Side-chain swaps in a nanobody against an Asp23/Gls24 family protein

The target was an Asp23/Gls24 family envelope stress response protein from Pseudonocardiaceae.

Target sequence: MSATGAEVIADAVAAAVRACPAVAGLHGGRYGEVATYLPGRAVLGVRVTDEEVSVHVVGRYPASITEIAGQVRTAVRAVVADRLVSVTVEDLAVTESRHP

Starting nanobody, numbered sequentially along the chain: QVQLVESGGGLVQAGDSLRLSCAASGRTSSIKAMAWFRQAPGKEREFVAAIFIREEVTYYADSVRGRFTISKDNAKNTVNLRMNSLKSEDTAIYYCAAALEDDFLRIRLESGYDYWGQGTQVTVSS

Modelled complex:
Amino acid sequence: MSATGAEVIADAVAAAVRACPAVAGLHGGRYGEVATYLPGRAVLGVRVTDEEVSVHVVGRYPASITEIAGQVRTAVRAVVADRLVSVTVEDLAVTESRHP
Amino acid sequence: QVQLVESGGGLVQAGDSLRLSCAASGRTSSIKAMAWFRQAPGKEREFVAAIFIREEVTYYADSVRGRFTISKDNAKNTVNLRMNSLKSEDTAIYYCAAALEDDFLRIRLESGYDYWGQGTQVTVSS
């Protein structure tokens, strides 16, 4: 897969995953070790190979693991139909309640 | 009603890879998550990695993220831990554990697991 192809896929995957209601964000690991590295930047929390797209996310509490996995896999497959999707949940984020 | 048997441990050199397996038997359909823990000499047992069986969602301790991969093999009722870039700090007895509940908040805690294997020794020499 060309570098341009991986860049387009990584950006599209990241955008789709960030849009999931059950996802608070992407997570690149403690040292940024989970990423697609590009010239002058990285797409944290997304790794792309010919066979697989791996995403590492922070889930939005109280979403269940079932909800997080389902939304993320659906979102990623809408971008990349022909690859395995690996989902890692790194943490759950607590969203502050809005004042009524 | 669930039995867990670990295998694949051994003596390796730093930088090597090793694959551990955990075979589950008994009422395995009740298992919601499986995990690996480890205990080094003189230290408390610590969480390594977990997988939620139905969702195939993984979770890793910071110390192993990027080096270890937990996966399942549905055909064999096994969960595997592929350990790459092994360090002397990875030397420990590795325990497989199974949980009847899929609670992310408890997945890294020993108290979140209902069944335990007897452990397999991994020794990493320099």
């Amino acid at each position: 897969m060309s570098a341009t192809g991986a860049e387009v896929i990584a950006d599209a995957v990241a955008a789709a995953v960030r849009a999931c209601p059950a996802v608070a964000g992407l997570h690149g690991g403690r040292y940024g070790e989970v990423a697609t590295y590009l010239p002058g930047r990285a797409v944290l929390g997304v790794r792309v190979t010919d066979e697989e797209v791996s995403v590492h996310v922070v889930g939005r509490y109280p979403a269940s693991i079932t909800e997080i996995a389902g939304q993320v896999r659906t979102a990623v497959r809408a971008v990349v139909a022909d690859r395995l999707v690996s989902v890692t949940v790194e943490d759950l984020a607590v969203t502050e309640s809005r004042h009524p | 009603q669930v039995q867990l048997v670990e295998s694949g441990g051994g003596l390796v050199q730093a930088g090597d890879s090793l694959r551990l397996s955990c075979a589950a038997s008994g009422r395995t359909s009740s298992i919601k998550a499986m995990a690996w823990f480890r205990q080094a000499p003189g230290k408390e047992r610590e969480f390594v990695a977990a997988i939620f069986i139905r969702e195939e969602v993984t979770y890793y301790a910071d110390s192993v993220r990027g080096r270890f991969t937990i996966s399942k093999d549905n055909a064999k009722n096994t969960v595997n831990l592929r350990m790459n870039s092994l360090k002397s700090e990875d030397t420990a007895i590795y325990y497989c554990a199974a949980a009847l509940e899929d609670d992310f908040l408890r997945i890294r805690l020993e108290s979140g697991y209902d069944y335990w294997g007897q452990g397999t020794q991994v020794t990493v020499s320099s």

Every structure and binding outcome here was predicted from a modelled interface, not measured.

1. The first design put valine in place of Glu110 and leucine in place of Tyr113, in the binder's CDR3 loop. Neither original residue kept a steady contact with the target. Predicted affinity decreased sharply, so the starting sequence remained the baseline, the best design so far. The new side chains also stayed off the target. Elsewhere, binder Leu105 gained contact with target Tyr61 and Leu92, while binder Asp62 lost its salt bridge to target Arg30. This suggested an indirect shift of the interface, which could not be assigned to either swap alone.

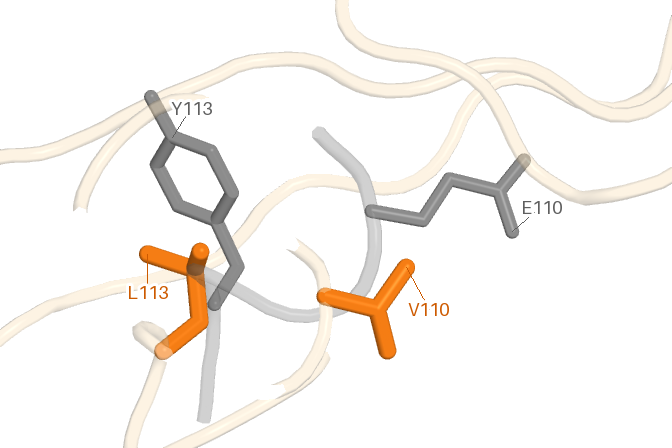
Valine in place of Glu110 and leucine in place of Tyr113, with old side chains gray and new ones orange; target residues, blue in other close-ups, are too distant to appear. Throughout, dashed lines are the polar contacts of just the one model drawn; some don't hold up in repeat predictions, and the text doesn't count them.

2. Asparagine went in place of Glu55 in CDR2. The glutamate had rested against Ile65, Thr66 and Ala69 on a target helix, with a hydrogen bond to Thr66 and a backbone hydrogen bond to target Arg73. The design scored far below the baseline and was dropped. The model could not place it reliably on the target. Asparagine is shorter and uncharged, so it may have failed to reproduce the glutamate's reach and bonding along the helix.

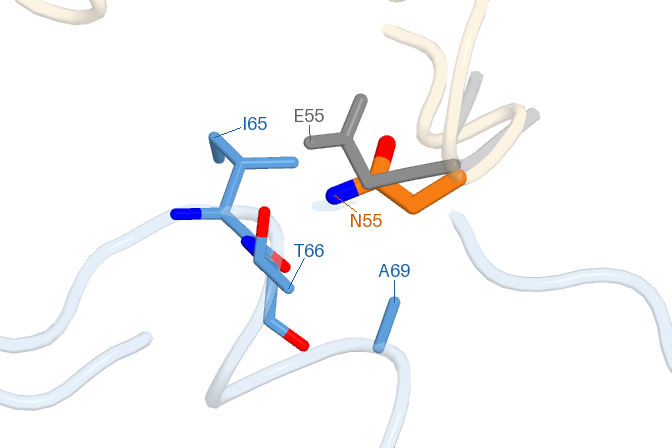
Asparagine in place of Glu55, overlaid on the baseline pose beside target Ile65, Thr66 and Ala69.

3. This design had glycine in place of Leu109, a CDR3 residue with no lasting target contact. The swap was predicted to improve binding, and the design became the baseline. Gly109 made no steady contact either, so the contacts did not explain the gain. Glycine allows backbone angles that other residues disfavor, which may have helped the loop settle.

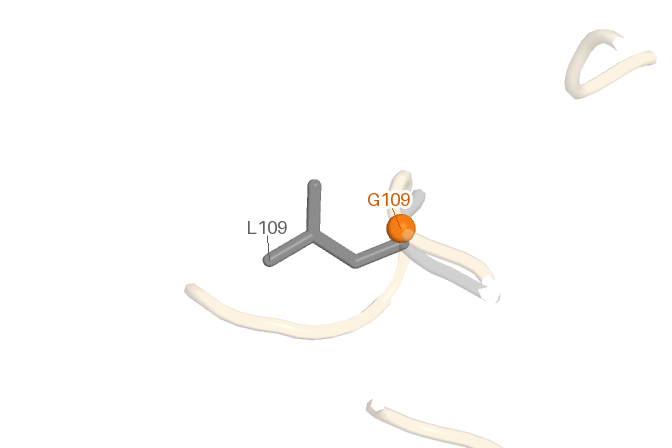
Glycine in place of Leu109, with no target residue near enough to draw.

4. Asparagine was tried in place of Arg108, a CDR3 residue that only grazed target Asp91. By the model, this design was much less likely to bind, and it was set aside. No dependable binding pose emerged. The arginine may have offered a favorable positive charge near the acidic target loop, or supported the shape of CDR3.

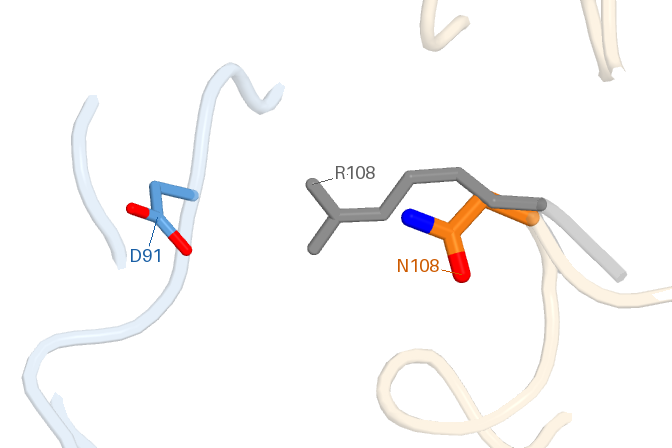
Asparagine in place of Arg108, near target Asp91.

5. The next design combined phenylalanine in place of Tyr59 with valine in place of Arg108. Tyr59, in CDR2, had leaned on target Glu90, while Arg108 lay at the edge of target Asp91. The pair was predicted to impair binding severely, and neither swap was kept. The binder's placement was uncertain. Since replacing Arg108 alone had already been costly, the result could not show whether the tyrosine's hydroxyl mattered.

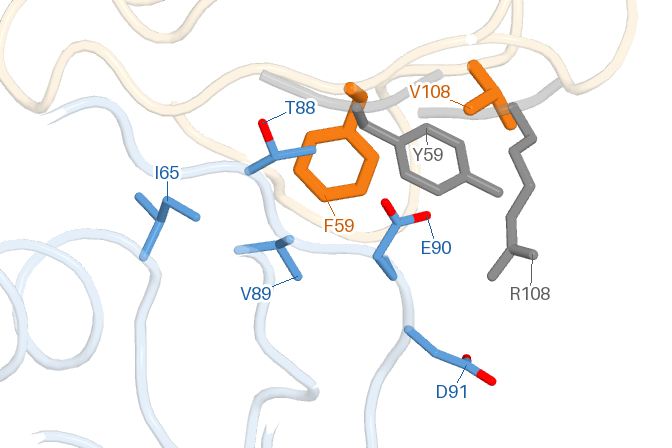
Phenylalanine in place of Tyr59 and valine in place of Arg108, with target Ile65 and Thr88 through Asp91.

6. Leucine was put in place of Phe52, whose ring in CDR2 lay against target Ile65. Predicted affinity decreased greatly, leaving the baseline unchanged. The model found no convincing arrangement of the complex. Leucine is also hydrophobic, so the position probably depended on the size or flat shape of the ring.

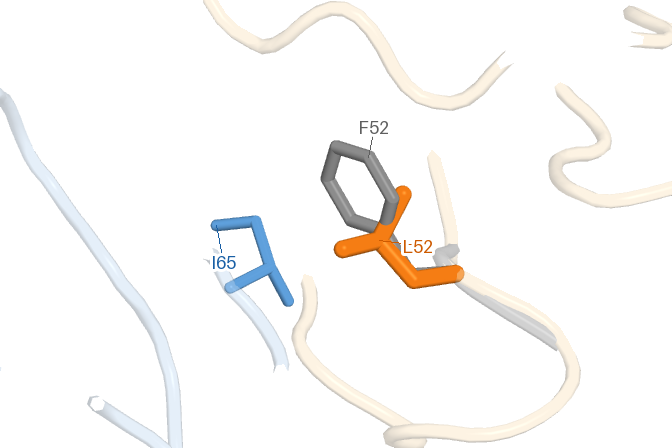
Leucine in place of Phe52, overlaid on the baseline pose next to target Ile65.

7. Aspartate went in place of Phe104, a CDR3 residue nestled among target Ile65, Val89, Asp91 and Leu92. The swap was predicted to be highly damaging and was discarded. There was no trustworthy pose from which to read new contacts. A small charged group would probably fill this largely nonpolar site poorly, and might also be repelled by Asp91.

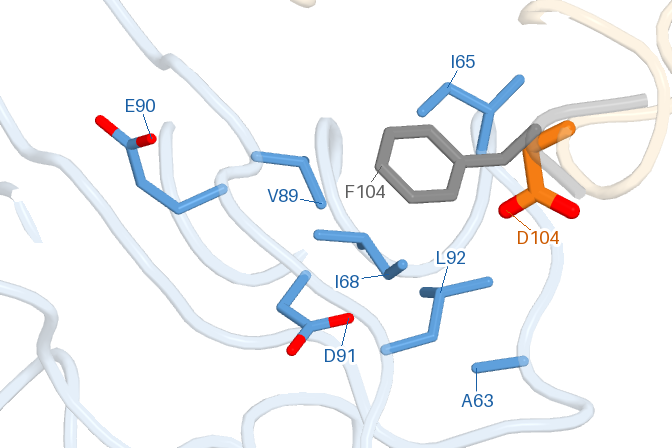
Aspartate in place of Phe104, among target residues including Ile65, Val89, Asp91 and Leu92.

8. This design carried glutamine in place of Asp102 and phenylalanine in place of Leu105, both in CDR3. Asp102 had no stable partner on the target, whereas Leu105 lay against target Tyr61 and Leu92 in the current baseline. Predicted affinity increased, and both swaps joined Gly109 in a new baseline. Gln102 brushed target Ile65 and Thr66, and Phe105 kept the leucine's partners. The larger ring may have covered them better, and removing a negative charge may also have helped, but neither swap was tested alone.

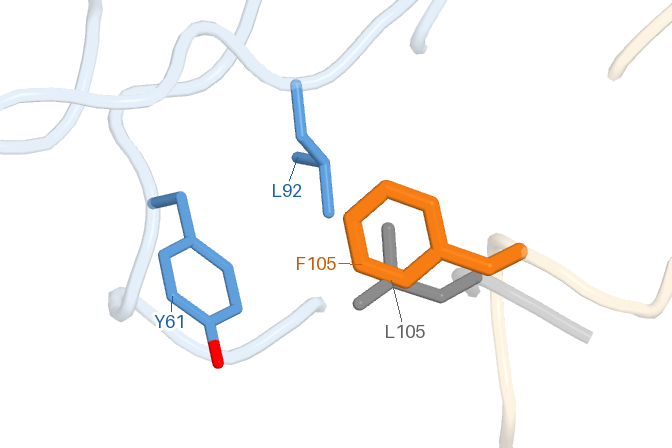
Phenylalanine in place of Leu105, beside target Tyr61 and Leu92.

9. Isoleucine was tried in place of Glu55, the CDR2 residue that lay along target Ile65, Thr66 and Ala69 and hydrogen-bonded to Thr66 and, through backbone, to Arg73. The design scored far below the baseline and was not retained. Its position on the target was unresolved. With asparagine also disfavored, the likely requirement was glutamate's combination of length and a charged, hydrogen-bonding tip.

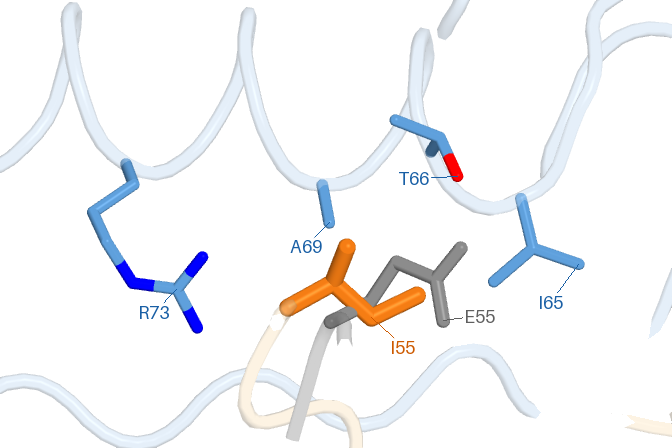
Isoleucine in place of Glu55, with target Ile65, Thr66, Ala69 and Arg73.

10. Alanine went in place of Arg54, a CDR2 residue in glancing contact with target Thr66. The swap was predicted to be tolerated, with binding about unchanged, and the baseline kept its arginine. Ala54 had no steady target contact. The long side chain apparently contributed little here, unlike Arg108, whose contact had looked equally marginal.

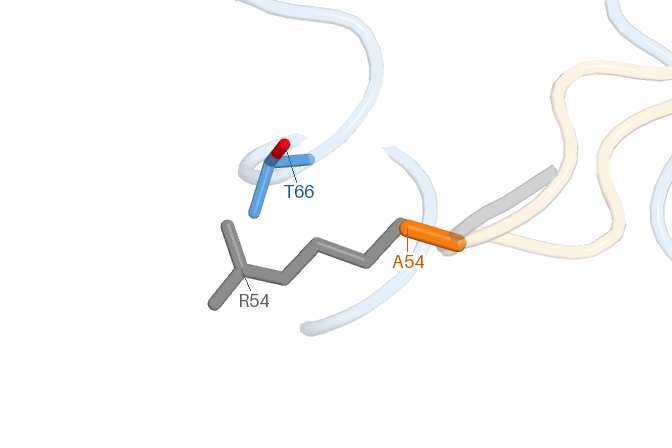
Alanine in place of Arg54, near target Thr66.

11. The next design had glutamate in place of Tyr59, the CDR2 residue resting on target Glu90. By the model it was far less likely to bind, so the baseline stood. No reliable complex was obtained. The swap removed a ring and would have set one carboxylate beside another, making lost packing and charge repulsion both plausible causes.

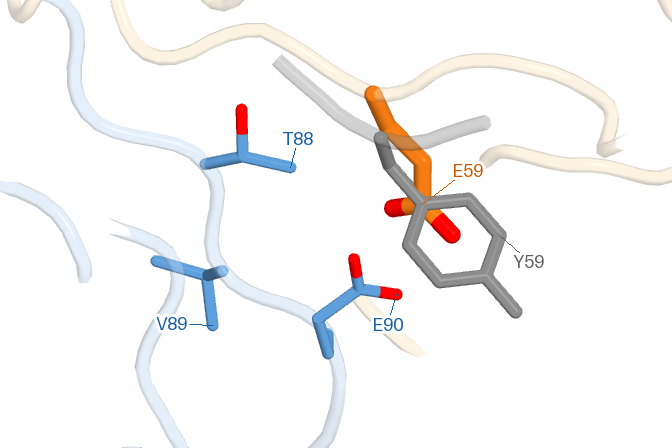
Glutamate in place of Tyr59, beside target Thr88, Val89 and Glu90.

12. Leucine was put in place of Phe104, whose ring contacted target Ile65, Val89, Asp91 and Leu92. This was predicted to impair binding greatly, and the phenylalanine stayed. Leu104 still reached Val89 and Leu92, but not Ile65 or Asp91. Contacts also shifted in the binder's CDR2: Glu55 lost target Ala69, Tyr59 lost target Glu90, and Thr58 lost its backbone pairing with target Val89. In exchange, binder Val57 touched target Thr88, Thr58 made a backbone hydrogen bond to that residue, and Tyr59 bonded to the Val89 backbone. Leucine seemed too small to span the site and hold the neighboring interface in position.

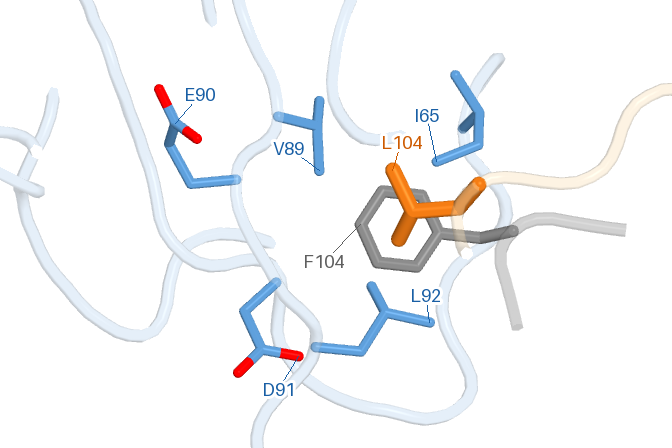
Leucine in place of Phe104, with target Ile65 and Val89 through Leu92.

13. Lysine went in place of Phe52, the CDR2 ring that met target Ile65. Predicted affinity decreased steeply, and the swap was rejected. The model did not settle on a pose. A flexible, charged side chain is a poor partner for isoleucine, and together with the leucine result this pointed to a need for an aromatic ring at binder position 52.

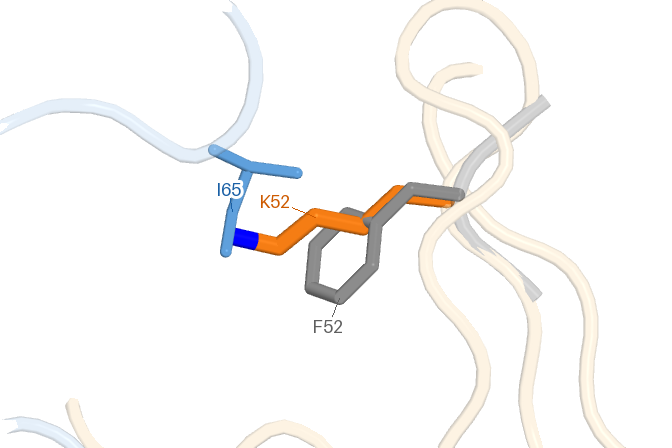
Lysine in place of Phe52, overlaid on the baseline pose next to target Ile65.

14. Histidine was tried in place of Tyr59, which sat against target Glu90. The swap was predicted to be advantageous and was carried into the baseline. His59 kept the Glu90 contact and added a hydrogen bond to the backbone of target Val89. Its smaller ring probably put a nitrogen within reach of that backbone while preserving the packing, without the negative charge that glutamate had brought.

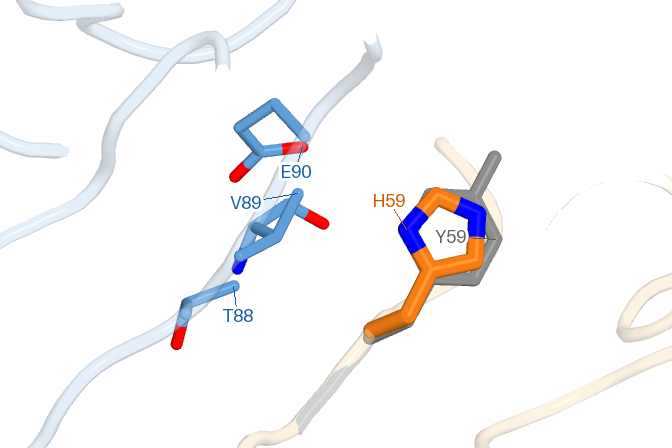
Histidine in place of Tyr59, beside target Thr88, Val89 and Glu90.

15. This design paired threonine in place of Ile31 with tyrosine in place of His59. Ile31, in CDR1, had no persistent target contact, while His59 touched target Glu90 and bonded to the Val89 backbone. The design scored below the baseline, and neither swap was adopted. Thr31 stayed off the target, and Tyr59 retained the Glu90 contact without the hydrogen bond. Losing that bond was a likely cause, consistent with the previous design, although an effect of Thr31 could not be excluded.

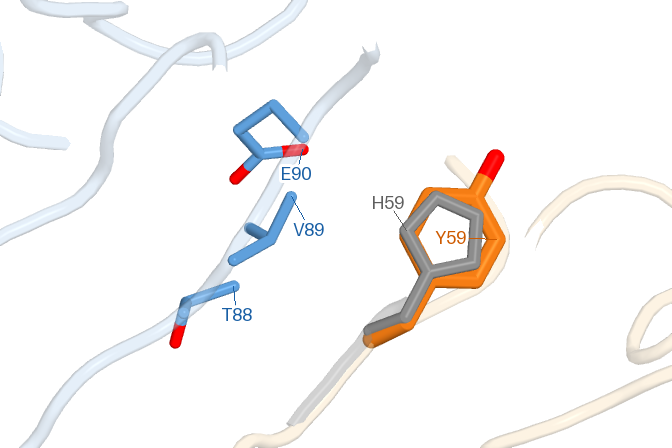
Tyrosine in place of His59, beside target Thr88, Val89 and Glu90.

16. Isoleucine went in place of Thr58 in CDR2. The threonine had paired its backbone with those of Val87 and Val89 on a target strand, and had hydrogen-bonded to target Thr88. The swap was predicted to be very damaging and was left out. No credible pose was found. Both residues are beta-branched and suit strands, so the likelier problems were the missing hydroxyl and the added bulk.

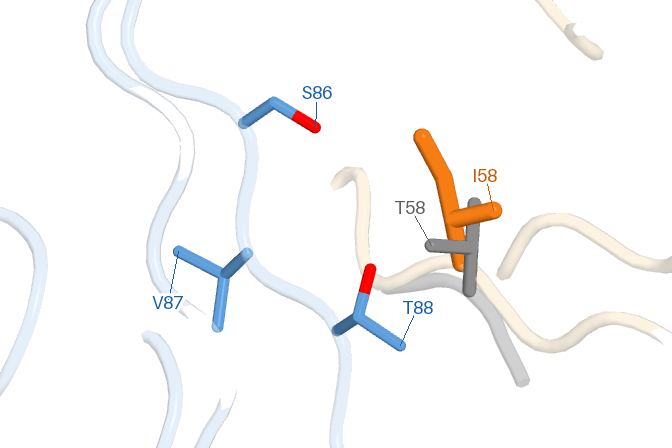
Isoleucine in place of Thr58, alongside target Ser86, Val87 and Thr88.

17. Arginine was put in place of Phe104, the CDR3 ring seated among target Ile65, Val89, Asp91 and Leu92. The model rated the design much less likely to bind, and the baseline held. Its binding geometry could not be established. Although arginine could in principle pair with Asp91, burying a charge among the nonpolar neighbors probably cost more. Like aspartate and leucine, it lacked the aromatic ring.

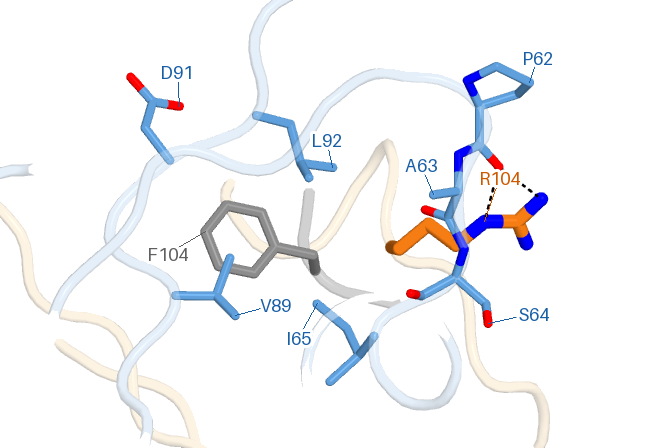
Arginine in place of Phe104, among target residues including Ile65, Val89, Asp91 and Leu92.

18. Tryptophan went in place of Val57, a CDR2 residue tucked between Ile65 and Ala69 of the target helix and Val87 and Val89 of the target strand. Predicted affinity decreased markedly, and valine was retained. The model gave no secure placement for the variant. The space was probably too tight for an indole ring, which could have pushed the paired backbones apart.

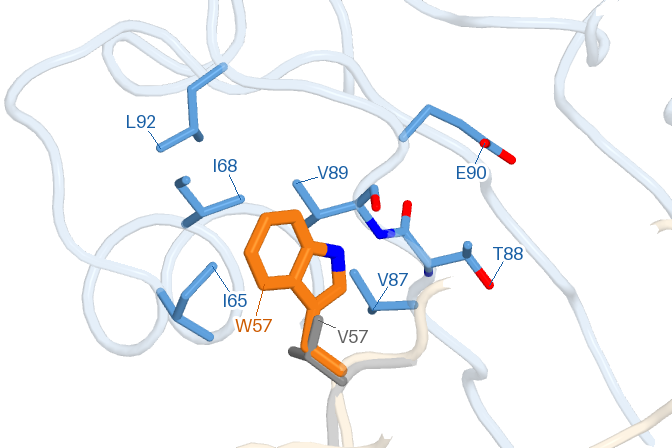
Tryptophan in place of Val57, overlaid on the baseline pose with target residues including Ile65, Ile68, Val87 and Val89.

The best design overall was design 14, which scored far above the starting nanobody and had a confidently predicted interface. It carried histidine in place of Tyr59, glutamine in place of Asp102, phenylalanine in place of Leu105 and glycine in place of Leu109.

Final sequence: QVQLVESGGGLVQAGDSLRLSCAASGRTSSIKAMAWFRQAPGKEREFVAAIFIREEVTHYADSVRGRFTISKDNAKNTVNLRMNSLKSEDTAIYYCAAALEQDFFRIRGESGYDYWGQGTQVTVSS

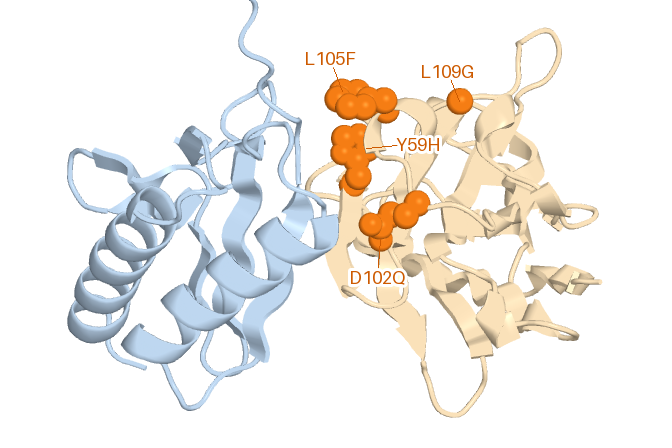
The whole final complex, with the target pale blue, the binder pale orange and the side chains that differ from the start as orange spheres.

The predictions favored a binder whose CDR2 paired with the target strand from Val87 to Val89 and also covered the adjacent helix. Along the strand, they preferred a compact hydrophobic residue at binder position 57, threonine at 58 to bond with target Thr88, and histidine at 59 to reach the target backbone. Against the helix, they preferred the long acidic side chain of Glu55 and the ring of Phe52.

In CDR3, the model favored an aromatic Phe104 spanning target Ile65, Val89 and Leu92. Gln102, against target Ile65, and Phe105, against target Tyr61 and Leu92, were favored as a pair. Arg108 and Gly109 were preferred despite little or no direct contact. The binder's framework completed the modelled interface, with Tyr60 on target Thr88, Asp62 salt-bridged to target Arg30, and Arg65 salt-bridged to target Glu33 and Glu90, though these positions were never varied.

The predictions argued against smaller aliphatic or charged replacements for the rings at binder positions 52 and 104, shorter neutral residues at 55, great bulk at 57, a larger nonpolar residue at 58, and a negative charge at 59. They also urged caution with CDR3 residues that seemed idle, since changing Arg108, or Glu110 and Tyr113 together, greatly lowered predicted affinity.